# Reading a nanobody interface, mutation by mutation

The target is a DUF1653 domain-containing protein.

Target sequence: MQQSLKPGIYQHYKGGKYQVHHIATHSETGELMVVYQTLYGNFDFWVRPLSMFCEHVTVDDVATPRFKYICEPDA

Starting nanobody, numbered sequentially along the chain: QVQLQESGGGLVQAGGSLRLSCAASGSTSSIDIMGWYRQAPGKEREQVAGIARRGTKMYADSVKGRFTISRDNDTVYLQMNSLKPEDTAVYYCAAEVFDYSRYGAQKLYWGQGTQVTVSS

Predicted complex (target, then binder):
Amino acid sequence: MQQSLKPGIYQHYKGGKYQVHHIATHSETGELMVVYQTLYGNFDFWVRPLSMFCEHVTVDDVATPRFKYICEPDA
Amino acid sequence: QVQLQESGGGLVQAGGSLRLSCAASGSTSSIDIMGWYRQAPGKEREQVAGIARRGTKMYADSVKGRFTISRDNDTVYLQMNSLKPEDTAVYYCAAEVFDYSRYGAQKLYWGQGTQVTVSS
């Protein structure tokens, strides 16, 4: 099941900010992976399955997006 | 550990310009993002603009093309052009420090806020 994701700046529900760059396909499994970069520390690139990136978590009994789009980058 | 001193707010007619500035002191090497948030009456505080340590700039959709963030060492500036009445808010300088080991848990340091009022 394919799902598009808007590139841009996202905030993790625990506070971290990340730039989402691309959706990549895992060459062995076919799974869609979000390629994102920390906007802190060493600005490392990370990957996470698209479904996990887009899921909701429960915070204080409220369904909350794990990552919420907040704005566009401008390099 | 981080102190922020801001200036530049005021009253301006629609279409006018203002430039906000914010000087950071203290543990400034730990700051990952500096920028500006704003809060209008009856609304939640929202990010207006930010600049990450490696230069990535970010803007709210409502100000993109009109506002420009820049940084000179530990001072950030927000050039606000083509101001509209809906830009009226208290603008807060913010310094964001993230804990890499805890999913990037965010700690925010705030300035005292400066009022920007745009008359029609």

All structures here are computed, and every change in binding is a model's prediction about the interface, not a measurement.

## CDR3 and the CDR2 loop

What do E96N and G104Q do together in the nanobody's CDR3?

Prediction: The variant ranks far lower than the starting design. Glu96 originally forms a salt bridge with target Lys17, and Gly104 makes a backbone hydrogen bond with target Gly16. The variant has no reliable pose, so lost charge and added bulk are both possible explanations.

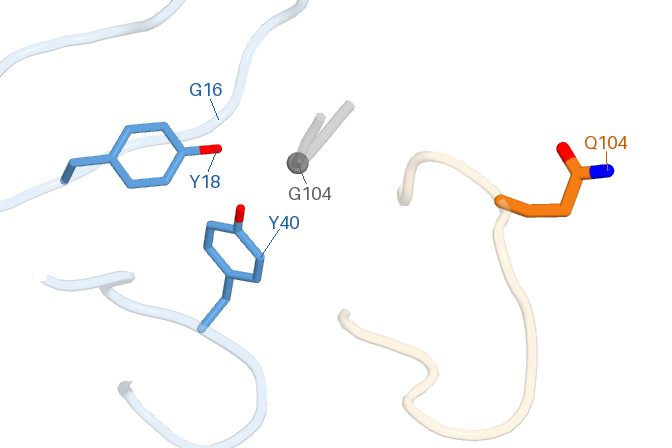
G104Q overlaid on the earlier pose near target Gly16, Tyr18 and Tyr40, with the old side chain gray, the new one orange and target residues blue. Each close-up shows one of several predicted models, with close polar atoms joined by dashes; a bond that most other predictions lack is treated as absent in the text.

How does R102F, also in CDR3, fare?

Prediction: It ranks about level with the starting design, which remains the incumbent. Neither side chain touches the target consistently, which probably explains the indifference.

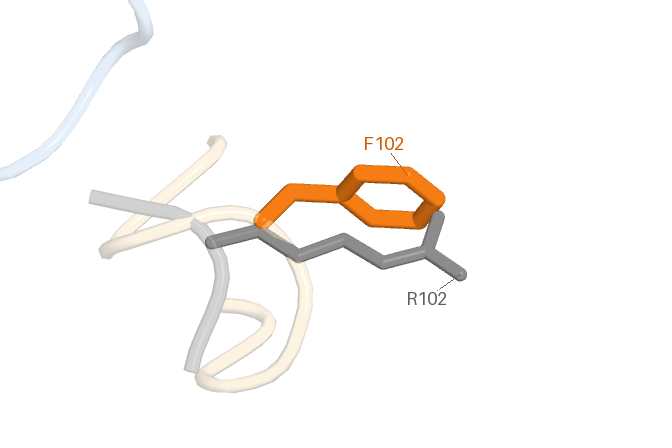
R102F, with no target residue close enough to draw.

What about R53Y in CDR2, combined with E96H?

Prediction: The pair underperforms badly in silico. In the incumbent, Arg53 hydrogen-bonds to the backbone of target Gly41 and rests against Phe43, but the variant cannot be placed with confidence. Both variants that remove Glu96 fare poorly, which hints that its salt bridge matters, though each carries a second mutation.

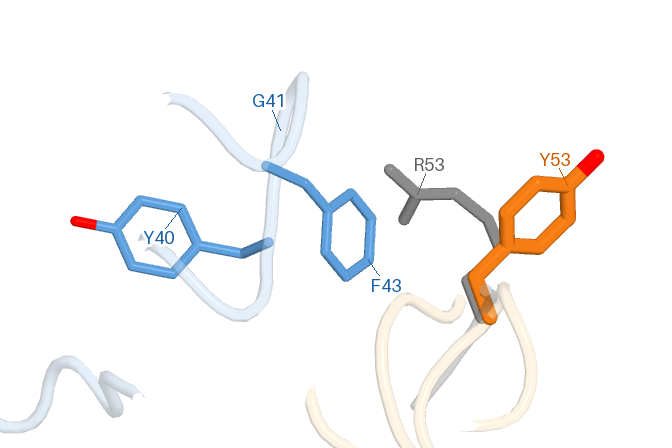
R53Y overlaid on the earlier pose near target Tyr40, Gly41 and Phe43.

What happens when CDR3 takes Y100R and Q106I?

Prediction: This variant ranks far higher and becomes the incumbent, carrying both mutations forward. Tyr100 only grazes target Tyr40 and Gly41, and Arg100 finds no lasting partner in this model. Ile106 gives up glutamine's hydrogen bond to target Gln11 but stays against Gly15, where a nonpolar side chain may sit well on exposed backbone.

Nearby, the binder's Tyr103 gains contact with target Trp46, and Ala105 with Lys14, while Arg53 and Phe98 lose some contacts. The loop may be settling differently, but neither mutation can take the credit alone.

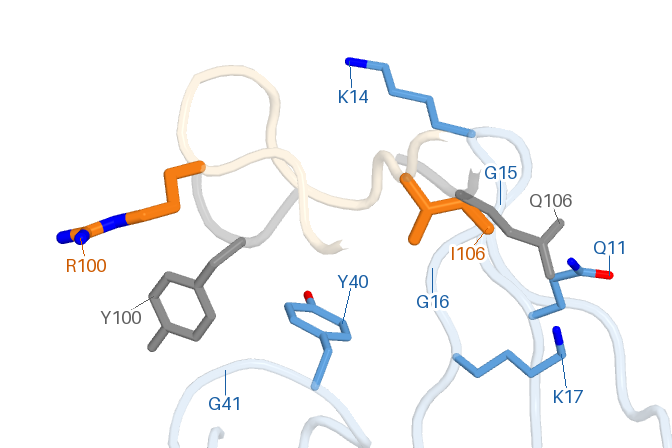
Q106I and Y100R with target Gln11, Lys14 to Lys17, Tyr40 and Gly41.

What does A52V do in CDR2?

Prediction: It is predicted to stabilize the complex and joins the incumbent. Ala52 touches target Phe43, whereas Val52 meets Leu39, a natural partner for a branched hydrocarbon. Binder Arg53 leaves Phe43, but Thr56 now reaches target Pro73 and Met58 reaches Lys17. A snugger fit across CDR2 is a plausible reason for the gain.

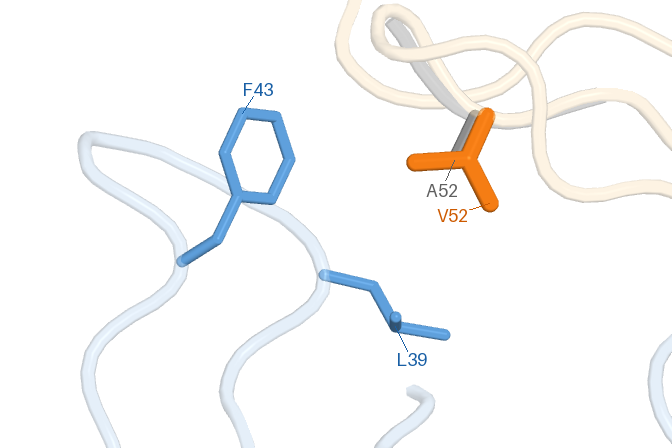
A52V with target Leu39 and Phe43.

## The aromatic patch around target Trp46

How does the complex respond to Y103E?

Prediction: The mutation is predicted to be harmless but no improvement, so Tyr103 stays. In the incumbent, this CDR3 tyrosine nestles against target His12, Trp46, Arg48 and Phe67 and hydrogen-bonds to Tyr36 and Arg48. Glutamate trades all that for a salt bridge with Arg48, which apparently compensates.

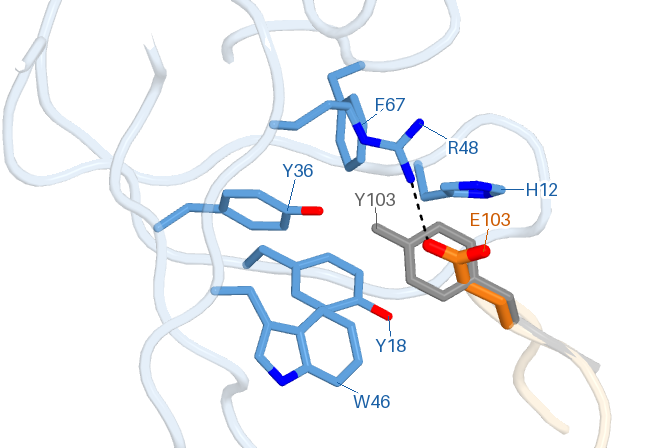
Y103E with target His12, Tyr18, Tyr36, Trp46, Arg48 and Phe67.

And Y103D, paired with G55R in CDR2?

Prediction: The variant ranks far lower. Asp103 drops tyrosine's contacts for a backbone hydrogen bond to target His12 and a salt bridge with Lys14. Gly55 only brushes target Asp74, while Arg55 lies against Phe43. Aspartate may be too short to reach Arg48 as glutamate does, but the bulk added at 55 could also be responsible.

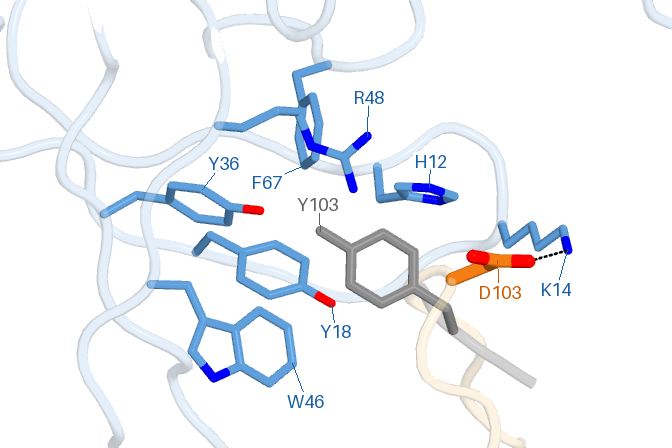
Y103D with target His12, Lys14, Tyr18, Tyr36, Trp46, Arg48 and Phe67.

## CDR2, CDR1 and the target's loops

What is the effect of T56W?

Prediction: It underperforms the incumbent in silico. Thr56 sits against target Pro73, whereas tryptophan lies on Gln37 and Leu39. Despite some new packing elsewhere, binder Lys57 loses target Ala75 and Met58 loses Ile9. The large ring may nudge CDR2 away from its other partners.

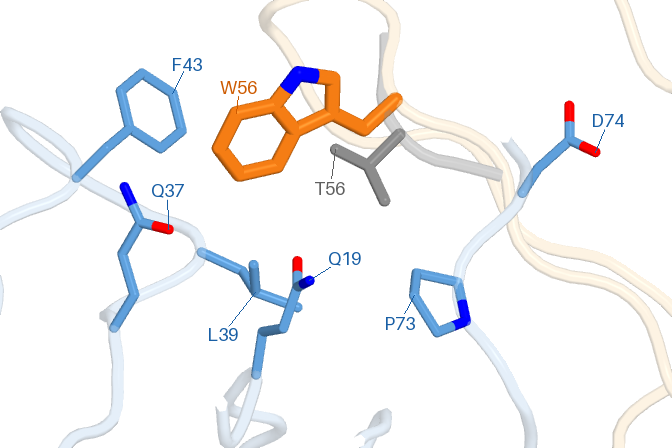
T56W with target Gln19, Gln37, Leu39, Phe43, Pro73 and Asp74.

How do D32M in CDR1 and K57Y in CDR2 fare together?

Prediction: They are predicted to be very harmful. Met32 still touches target Tyr40, and Tyr57 keeps lysine's backbone hydrogen bond with Asp74 and its contacts with Asp74 and Ala75. Binder Met58, Phe98 and Tyr103 each lose a contact, but the unchanged partners at the mutated sites leave so large a drop unexplained.

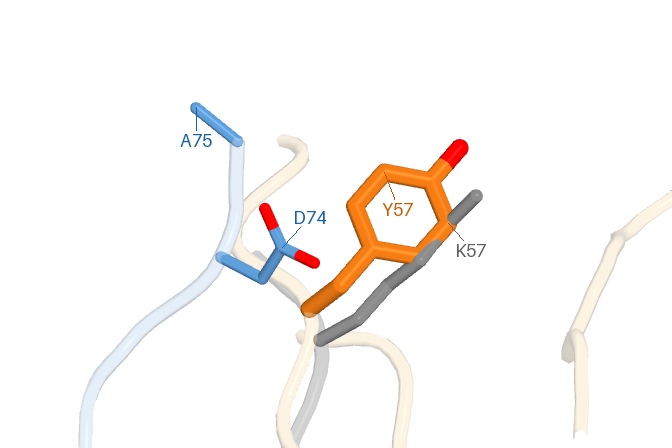
K57Y with target Asp74 and Ala75.

What does R54S change in CDR2?

Prediction: The ranking hardly moves, and the incumbent stays. Serine keeps contact with target Phe43 but loses arginine's hydrogen bonds to Gln19 and Gln37. Binder Val52 and Arg53 pick up Phe43, and Arg53 bonds to the Gly41 backbone again, so the neighbors may make up the difference.

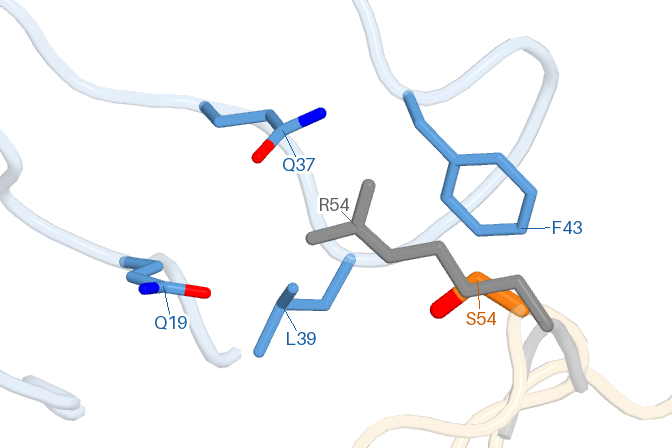
R54S with target Gln19, Gln37, Leu39 and Phe43.

## Around target Lys14, Lys17 and Tyr40

Where do R102L and Y103F leave CDR3?

Prediction: The pair performs about like the incumbent in silico and is not kept. Leu102 rests on target Lys14, where arginine puts one positive charge near another. Phe103 lacks tyrosine's hydrogen bonds but contacts target His12, Tyr18, Trp46 and Phe67. The two effects could be small, or they could cancel.

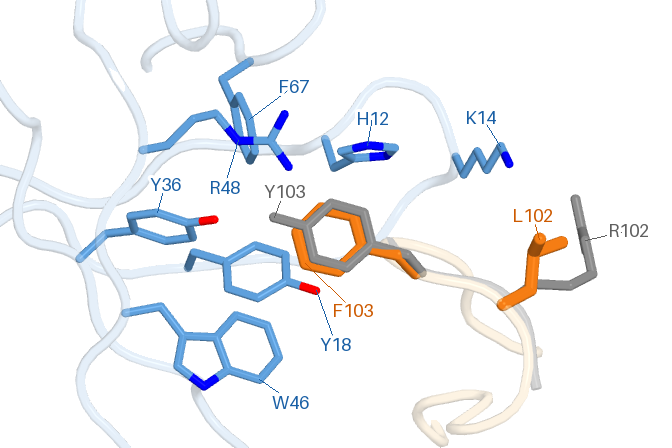
Y103F and R102L with target His12, Lys14, Tyr18, Tyr36, Trp46, Arg48 and Phe67.

What follows from D32I in CDR1 with A105D in CDR3?

Prediction: The variant ranks far lower. In the incumbent, Asp32 touches target Tyr40 and Ala105 touches Lys14. An aspartate near that lysine looks attractive on paper, but no dependable pose emerges to show a salt bridge. Both variants with a nonpolar residue at 32 do poorly, although neither isolates it.

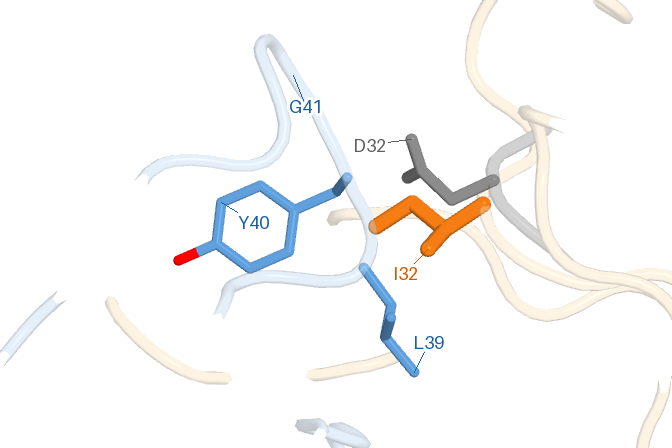
D32I overlaid on the earlier pose near target Leu39, Tyr40 and Gly41.

How about I33L in CDR1?

Prediction: It is predicted to destabilize the complex. Ile33 lies against target Lys17, which leucine scarcely reaches, and new CDR2 contacts with Gly41 and Phe43 do not make up for the swap. The two side chains are isomers, so the position of the branch probably matters here.

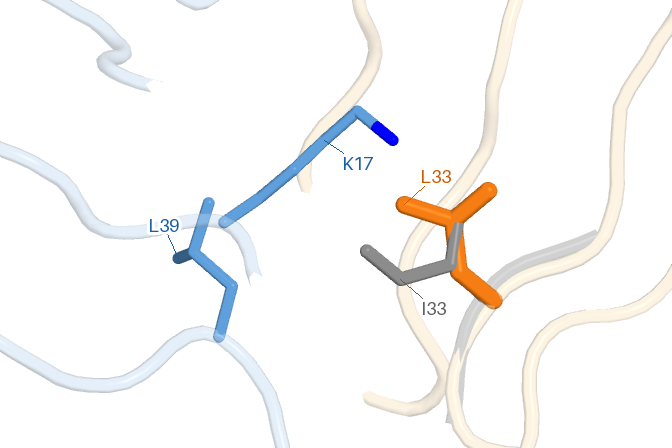
I33L with target Lys17 and Leu39.

## CDR3 along target Gly15 and Gly16

What do G104L and I106R do together?

Prediction: They underperform in silico by a wide margin. Leu104 loses glycine's backbone hydrogen bond with target Gly16 and only skims the surface. Arg106 still covers Gly15 but brings a positive charge near target Lys17. Crowding, repulsion or both could be at work.

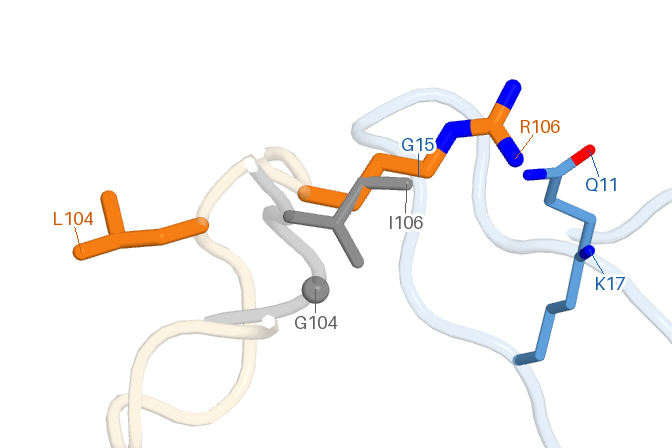
G104L and I106R, with the earlier binder overlaid on the new pose near target Gln11, Gly15 and Lys17.

What about G104E by itself?

Prediction: It ranks lower than the incumbent. Glu104 keeps the backbone bond to target Gly16 and adds a salt bridge with Arg48, a hydrogen bond to His12 and packing against His12 and Tyr18. However, binder Tyr103 loses His12 and Tyr36. A side chain at 104 may compete with its neighbor or disturb a loop shape that glycine allows.

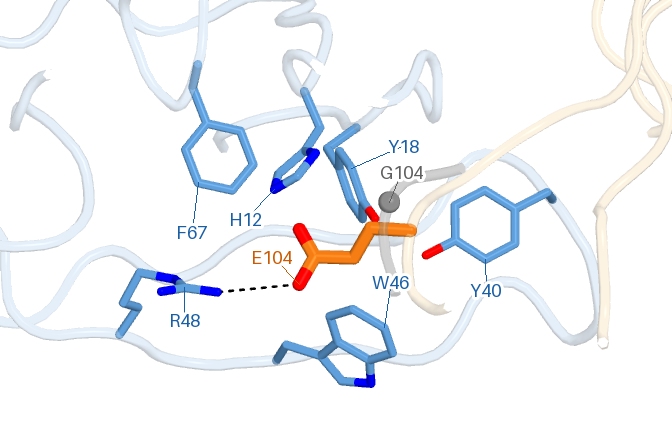
G104E with target His12, Tyr18, Tyr40, Trp46, Arg48 and Phe67.

How does F98V fare in CDR3?

Prediction: It is predicted to be neutral, so Phe98 stays. Phenylalanine touches target Tyr18 and Tyr40, while the smaller valine keeps only Tyr40. The Tyr18 contact seems dispensable.

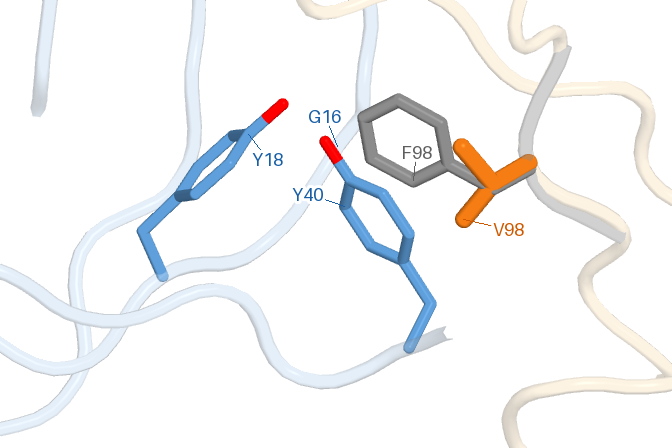
F98V with target Gly16, Tyr18 and Tyr40.

What is the effect of I106S?

Prediction: It is predicted to destabilize the complex sharply. Serine still touches target Gly15 and adds a backbone hydrogen bond with Lys14. Yet binder Ala105 loses Lys14, Met58 loses Lys17 and Phe98 loses Tyr18. Isoleucine's nonpolar bulk may seat the loop in a way that a small polar residue cannot.

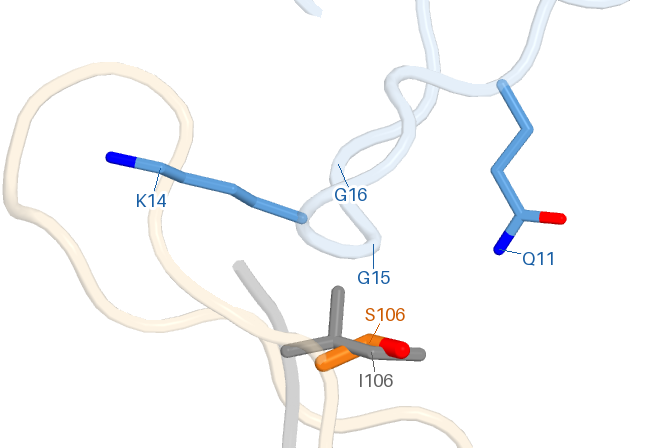
I106S with target Gln11, Lys14, Gly15 and Gly16.

## What this target wants from a binder

The best design carries A52V, Y100R and Q106I. It ranks far higher than the start, and its predicted interface is moderately confident.

Final sequence: QVQLQESGGGLVQAGGSLRLSCAASGSTSSIDIMGWYRQAPGKEREQVAGIVRRGTKMYADSVKGRFTISRDNDTVYLQMNSLKPEDTAVYYCAAEVFDRSRYGAIKLYWGQGTQVTVSS

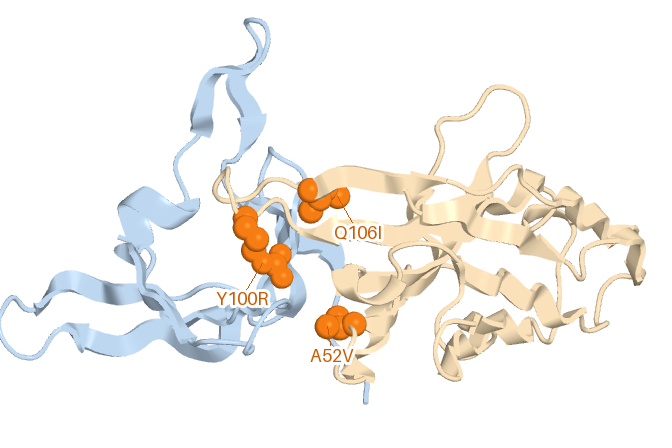
The whole final complex, with the target pale blue, the binder pale orange and side chains that differ from the start as orange spheres.

The predictions favor branched, nonpolar side chains at three binder positions: Ile106 over target Gly15, Val52 against Leu39 and Ile33 against Lys17. They also favor glycine at 104, with its backbone bonded to target Gly16, and a modest side chain such as threonine at 56, beside Pro73.

Glu96 looks worth keeping for its salt bridge with target Lys17, as do Asp32 beside Tyr40 and Lys57 along Asp74. The evidence for these three is weaker, since they change only in paired mutations.

Other positions are more forgiving in the models. Position 103 accepts either an aromatic ring against the target's Trp46 patch or a glutamate that reaches Arg48. Serine is tolerated at 54, valine at 98 and nonpolar residues at 102.

The predictions argue against serine at 106, leucine at 33, tryptophan at 56 and added bulk at 104, and less firmly against positive charge at 106 near target Lys17. A new hydrogen bond or salt bridge is not enough by itself, so check what the neighboring residues lose when it forms.